# Designing a minibinder for a Wbl-type protein

The surface covered by this binder belongs to a 4Fe-4S Wbl-type domain-containing protein from Acrocarpospora. Its helices and loops mix leucines, prolines, a methionine and a phenylalanine with charged side chains. The 91-residue minibinder meets it with two helices and the loop between them.

Target sequence: MTLLQLPRTIAPPNTLSDLNELRLTVMAYGTCRGTTNPDAWFPDEPDWEDDSQEATEARGTHKQTARMLCGGCPVRAECLEAALAEEQLLPRSAIHGIRGARSAWERLKLRRSRQRSATRQTRKAA

Starting binder sequence: SEIEILLSTAEYKYAMAPPDSRKELEHIAFILEHTILRMEEALGEDSPTGRALRKIREFLKANKSTMPPSELYEVIREVIRELRRILREAQ

Predicted complex (target, then binder):
Amino acid sequence: MTLLQLPRTIAPPNTLSDLNELRLTVMAYGTCRGTTNPDAWFPDEPDWEDDSQEATEARGTHKQTARMLCGGCPVRAECLEAALAEEQLLPRSAIHGIRGARSAWERLKLRRSRQRSATRQTRKAA
Amino acid sequence: SEIEILLSTAEYKYAMAPPDSRKELEHIAFILEHTILRMEEALGEDSPTGRALRKIREFLKANKSTMPPSELYEVIREVIRELRRILREAQ
């Protein structure tokens, strides 16, 4: 892999209106909308608690698949932030599929990290 | 509200989903089950509306994994339409 793209970041949406703007951007410019193989975005995920060698290898494969499917998408940052905002309200079992060049496992880890940071900020403000 | 965000998530995913995308459609149905559960809690589990919502949720739970994608696609559309109607009436 010799093509290097600089990461682009988008602030997490704070309101439903902000989330809907991200969604409209993804609908307008997302490259996945033309796919003839939509199930490629939904690899089978190991149980989240599974720490076997097989589960570790699968997560590595899904990470690579996410970069391959979404790496050229001009709105992958918006897609990722929309997914994270949606998934905050869902159980872990509903974190599914590849979104925004990230596997479901990667997004679960991002959610956990953001939740820990939010908890620390709440305690500091108290 | 959280219910509005959850229902809009199902609507967004439905708008993006191809009718034959079995894995995505089943996932949308699962999101709707969660949304419906939150609506039951908010509107009263023993109310006539709460009981109707429970029936919808139990139907999705029992059938989403075995229903052909084309049927599930139509069922999802009808469930979303019904949930929007219920939310409009509840304000």

Every structure and outcome here comes from prediction, not measurement. Each variant is made from and compared with the parent sequence, the best design so far. Edits are always in the binder, and target residues are marked as such.

## The two helices and their connecting loop

What happens with E2→L, where the helix 1 glutamate rests against target L89? The variant comes out behind in the prediction. Leucine still touches target L89, but binder I5, L6 and H34 lose their contacts with it, suggesting that the edit unsettles its neighbors.

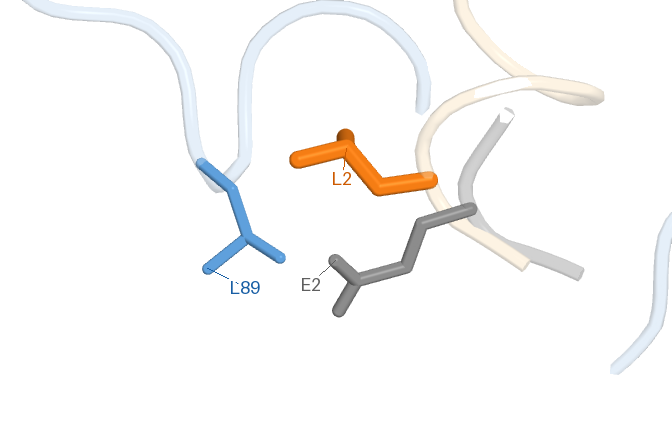
E2→L beside target L89, with the old side chain gray, the new one orange and target residues blue. These views use one predicted model apiece and draw its polar contacts as dashes; the text goes by what most predictions agree on, which may be fewer bonds.

How do T9→I, K23→W and F30→S fare together? Binder T9 hydrogen-bonds to target R23 and touches target E86. Binder K23 meets target D39, hydrogen-bonds to the target F42 backbone and forms a salt bridge with target D44, while binder F30 covers target P91, S93 and A94. The calculation strongly disfavors the variant and cannot place it reliably. Lost polar bonds are a plausible cause, though no single edit can be blamed.

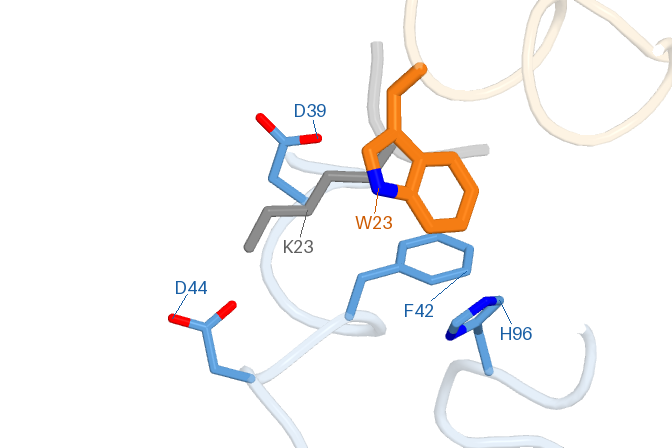
K23→W with target D39, F42, D44 and H96.

Binder M16 lies against target M27 and R33, so what does M16→I do? It is predicted to be neutral, and the parent sequence stays. Isoleucine only grazes both residues, while binder I5 gains contact with target L16. Close packing at position 16 may contribute little.

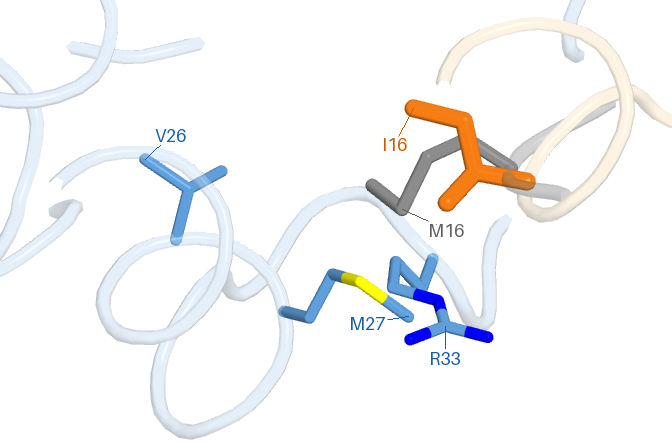
M16→I with target V26, M27 and R33.

What about S8→Y with Y12→R, where the serine hydrogen-bonds to target R23 and the tyrosine lies on target R23 and M27? Predicted affinity is much lower, and no dependable arrangement emerges. Crowding at position 8 or a new positive charge beside target R23 could be responsible.

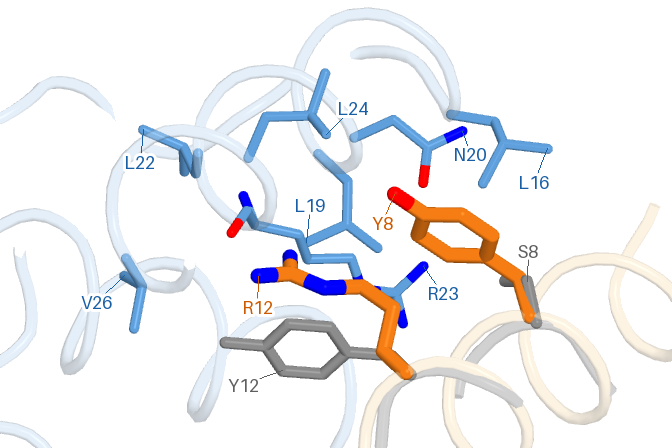
S8→Y and Y12→R laid onto the parent's pose, with target residues including L19, R23 and V26.

Does K23→R matter, given the lysine's contacts with target D39, F42 and D44? The edit is predicted to be harmless but brings no gain, so lysine stays. Arginine loses the target D39 contact and the backbone hydrogen bond, yet still touches target F42 and pairs with target D44, which may be enough.

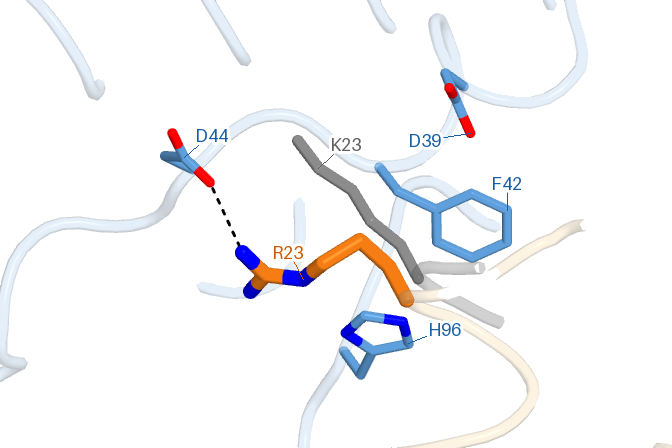
K23→R with target D39, F42, D44 and H96.

What follows from E4→A, T9→A and R22→V? Binder E4 touches target L16, binder T9 bonds to target R23, and binder R22 skims target D39. The variant is disfavored by the calculation. Position 4 nearly loses contact, position 22 stays marginal, and binder A9 touches target E86 without bonding to target R23. New bonds from binder K13 to target E86 and binder S21 to target D39 apparently fail to compensate.

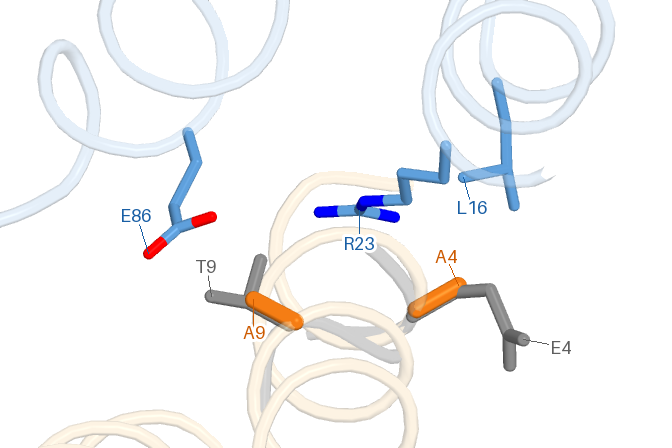
T9→A and E4→A with target L16, R23 and E86.

How does the binder take K13→D, M16→Y and R38→L? The lysine sits near the similarly charged target R99, the methionine meets target M27 and R33, and the arginine brushes target L89. The variant comes out far behind in the prediction. Tyrosine keeps the methionine's partners, but positions 13 and 38 make no lasting contact. Binder H27 also loses target H96, and binder F30 loses target A94, so helix 2 may sit less well.

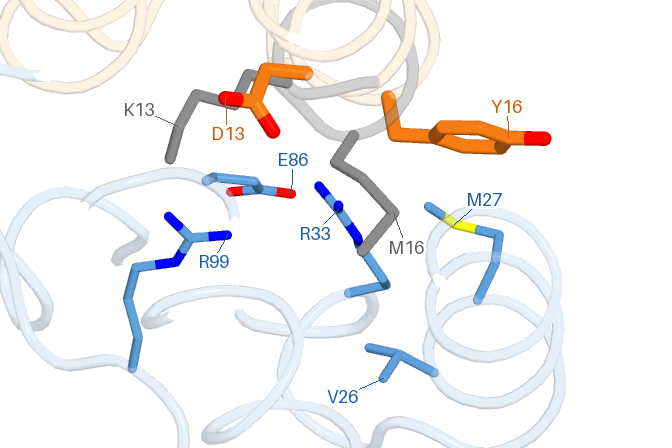
M16→Y and K13→D with target M27, R33, E86 and R99.

What if M16→Q, on target M27 and R33, comes with H27→M and I31→F? The histidine bonds to the target A94 backbone and touches target H96, and the isoleucine meets target L90. The set is predicted to be strongly deleterious. Glutamine keeps only target M27, methionine touches target F42 and H96 without the hydrogen bond, and phenylalanine stays on target L90. Binder L6 loses that leucine, possibly displaced by the larger ring.

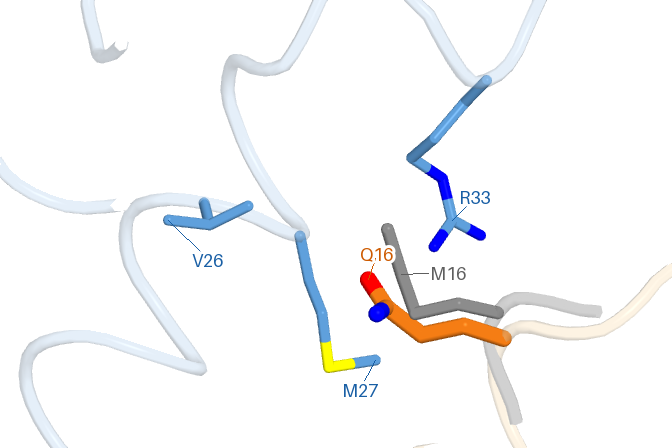
M16→Q with target V26, M27 and R33.

What comes of Y12→V and P18→D, replacing a ring on target R23 and M27 and a loop proline on target P38? Predicted affinity is far lower. Valine reaches only target R23, and aspartate hardly meets target P38. Reduced nonpolar packing at either site could explain the drop.

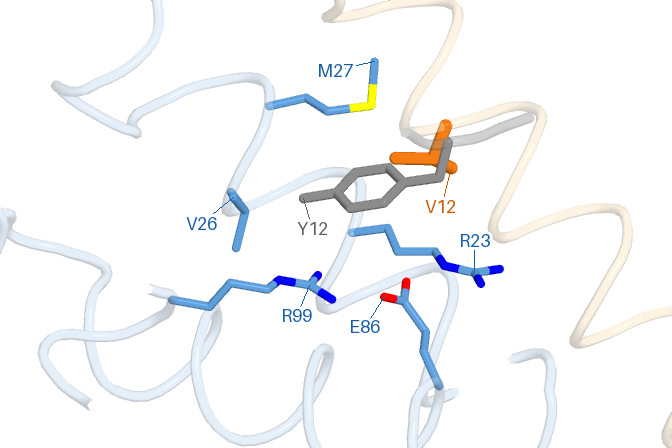
Y12→V with target residues including R23, V26 and M27.

What does M16→F do on its own, where methionine meets target M27 and R33? It is predicted to be harmful. The ring keeps both partners and adds target V26, and binder S21 gains a hydrogen bond to target D39. These contacts do not explain the result.

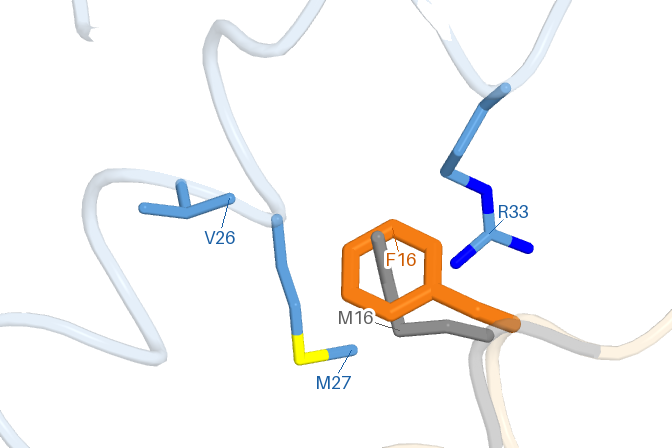
M16→F with target V26, M27 and R33.

How do L6→Y, S21→V and E24→Y fare? The leucine nestles against target L89 and L90, the serine against target P38, and the glutamate against target F42. The calculation heavily disfavors the variant, leaving its placement uncertain. Each edit adds bulk at an existing contact, so crowding is plausible.

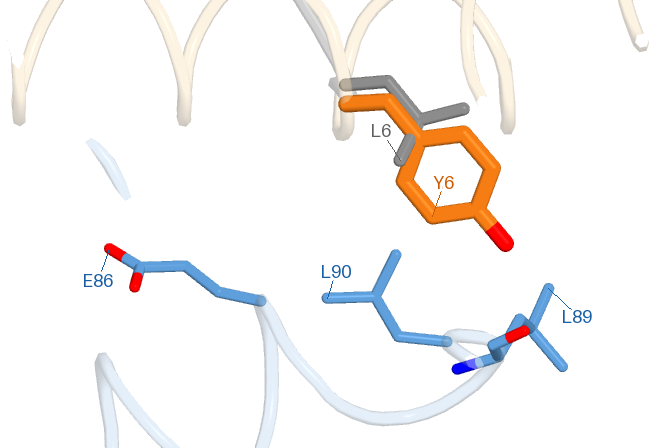
L6→Y with target E86, L89 and L90.

What about E4→R, Y12→F and M16→K, along the helix 1 face that covers target L16, R23, M27 and R33? Predicted affinity is much lower, with no trustworthy model of the complex. Positive charge added near the target's arginines may contribute, but its effect cannot be separated from losing the tyrosine hydroxyl.

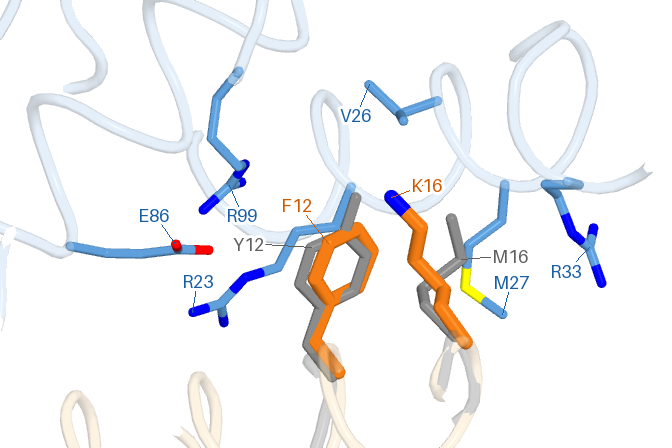
Y12→F and M16→K laid onto the parent's pose, with target residues including R23, M27 and R33.

## Around target L89 and L90

What happens with I5→V and F30→A, where isoleucine touches target L89 and phenylalanine covers target P91, S93 and A94? The variant comes out ahead in the prediction and becomes the parent sequence. Valine retains target L89, while alanine makes no consistent contact. The ring appears dispensable, though the contacts reveal neither the reason for the gain nor which edit supplies it.

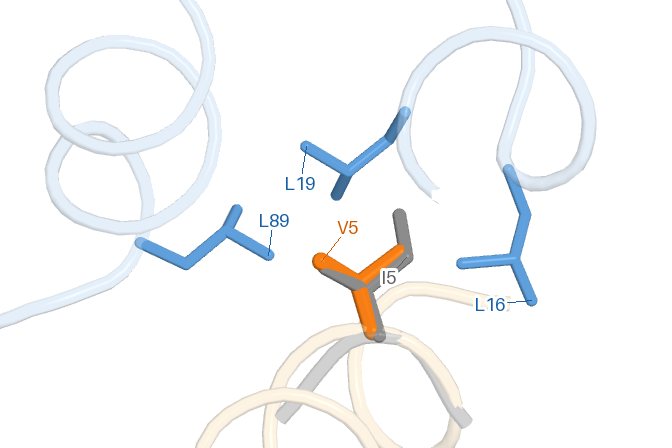
I5→V with target L16, L19 and L89.

How does L6→E affect the position that meets both target L89 and L90? It is predicted to be very harmful. Glutamate keeps only target L90, and binder V5 and I31 lose their contacts with the leucine pair, although binder R38 gains a bond to the target L89 backbone. A carboxylate probably suits this nonpolar patch poorly, since it must shed water without finding an opposite charge.

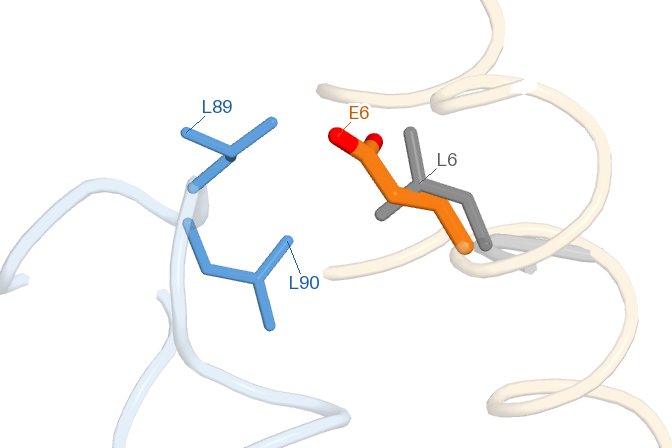
L6→E with target L89 and L90.

What do E24→L and I31→R bring to positions touching target F42 and L90, respectively? The pair falls far behind in the prediction. Leucine stays on target F42, while arginine trades target L90 for a salt bridge with target E87. Binder V5 and L6 lose target L89, and binder M16 loses target R33. The salt bridge seems a poor exchange for that packing.

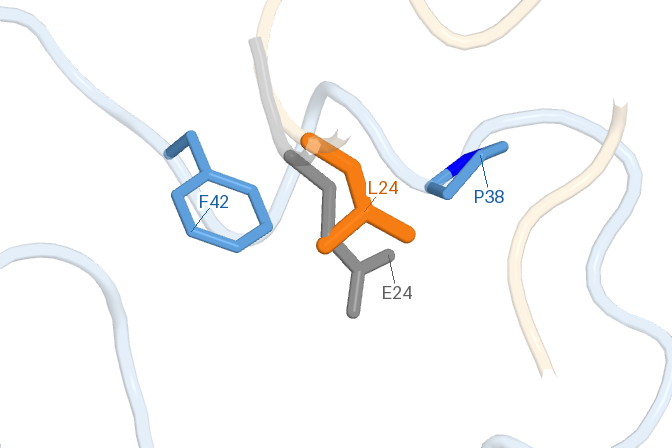
E24→L with target P38 and F42.

## Helix 1 near target E86 and M27

What does K13→Q do where the lysine lies close to positively charged target R99? The edit is predicted to be beneficial and joins the parent sequence. Glutamine hydrogen-bonds to target E86. Elsewhere, binder H27 gains a bond to the target A94 backbone and leaves target H96, and binder K23 loses a backbone bond to target D39. The likely benefit is that a neutral amide removes repulsion while still engaging the nearby acid.

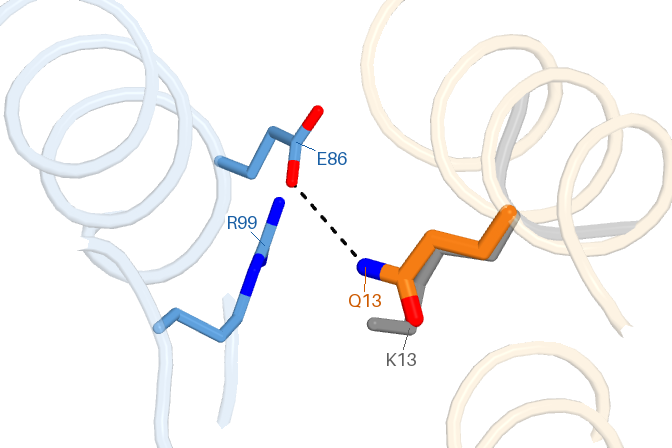
K13→Q with target E86 and R99.

How does M16→F fare in this parent sequence, with methionine still on target M27 and R33? Predicted affinity is again lower. Phenylalanine holds the same partners, so the contacts offer no explanation, though a rigid ring may fit less comfortably than a flexible chain.

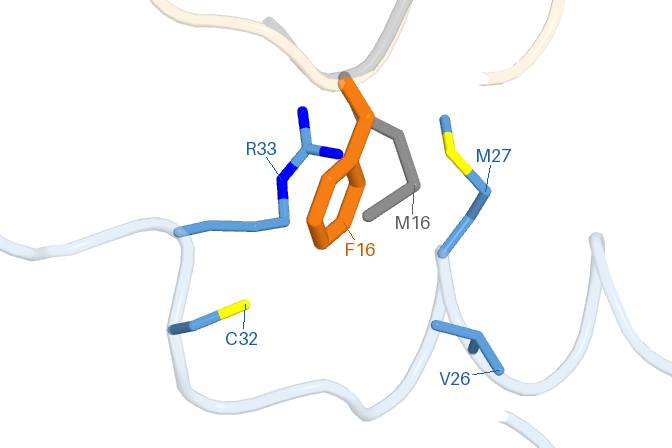
M16→F with target V26, M27, C32 and R33.

What about T9→Y with M16→W, replacing the threonine bonded to target R23 and the methionine on target M27 and R33? The pair is strongly disfavored by the calculation. Tyrosine touches target E86 and L90 but drops the hydrogen bond, and tryptophan adds target V26. Binder E4, P18 and H27 each lose a contact, suggesting that the large rings shift the binder.

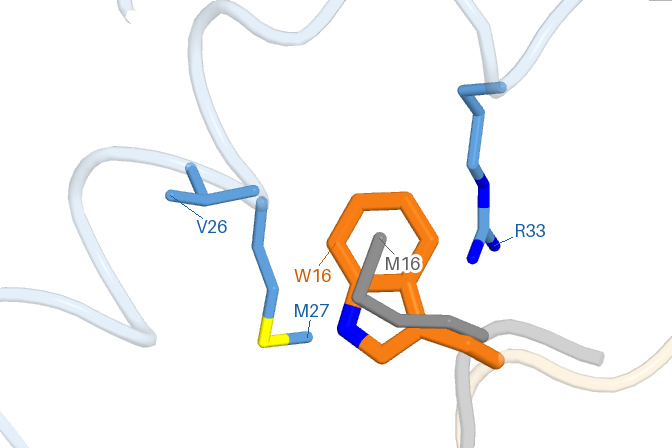
M16→W with target V26, M27 and R33.

## Helix 2 near target F42 and H96

What results from E24→A, H27→N and R38→K? The glutamate and histidine both touch target F42, the histidine also bonds to the target A94 backbone, and the arginine grazes target L89. Predicted affinity is higher, and all three edits are carried forward. Alanine keeps target F42, asparagine lies against target H96 without the backbone bond, and lysine has no stable partner. Removing an acid from a region containing target D39 and D44 might help, but no edit is tested alone.

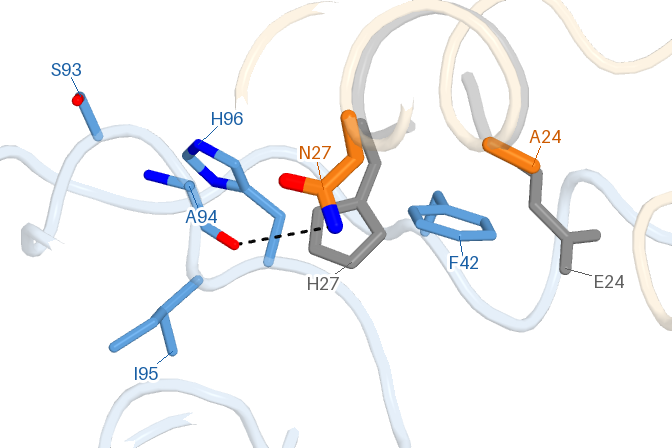
H27→N and E24→A with target F42, A94 and H96.

## What this target wants from a binder

The best design carries I5→V, K13→Q, E24→A, H27→N, F30→A and R38→K. It comes out far ahead of the start in the prediction, with a confidently modelled interface.

Final binder sequence: SEIEVLLSTAEYQYAMAPPDSRKALENIAAILEHTILKMEEALGEDSPTGRALRKIREFLKANKSTMPPSELYEVIREVIRELRRILREAQ

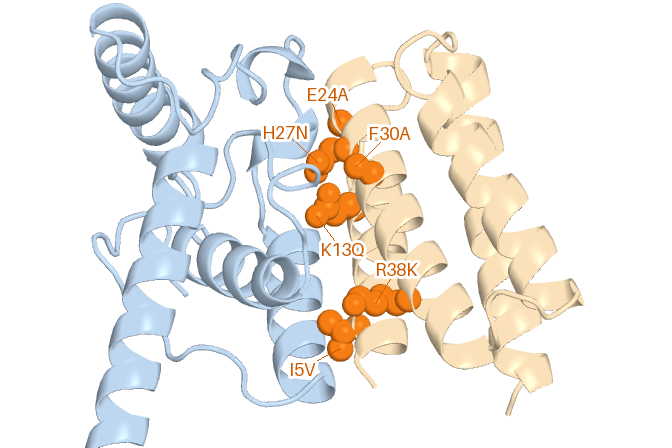
The whole final complex, with the target pale blue, the binder pale orange and side chains that differ from the start as orange spheres.

The predictions favor aliphatic side chains at binder positions 5, 6 and 31 against target L89 and L90, flanked by binder E2 and a backbone hydrogen bond from binder H34. Around target R23, the favored designs keep small hydroxyl side chains at binder positions 8 and 9 and tyrosine at 12. Neutral, polar glutamine suits position 13, near target E86 and R99, while methionine or isoleucine serves at 16.

Further along, the favored designs keep binder P18 on target P38, and either lysine or arginine at 23 supplies the positive charge for target D44. Smaller residues at 24, 27 and 30 are favored too, although that evidence comes from combined edits.

The predictions argue against charge at the leucine patch, most clearly glutamate at 6, and against leucine at 2 or aromatic rings at 16. Combinations that remove the hydrogen bonds to target R23 or replace binder Y12 are also disfavored. On this surface, a larger side chain with extra contacts does not by itself raise predicted affinity.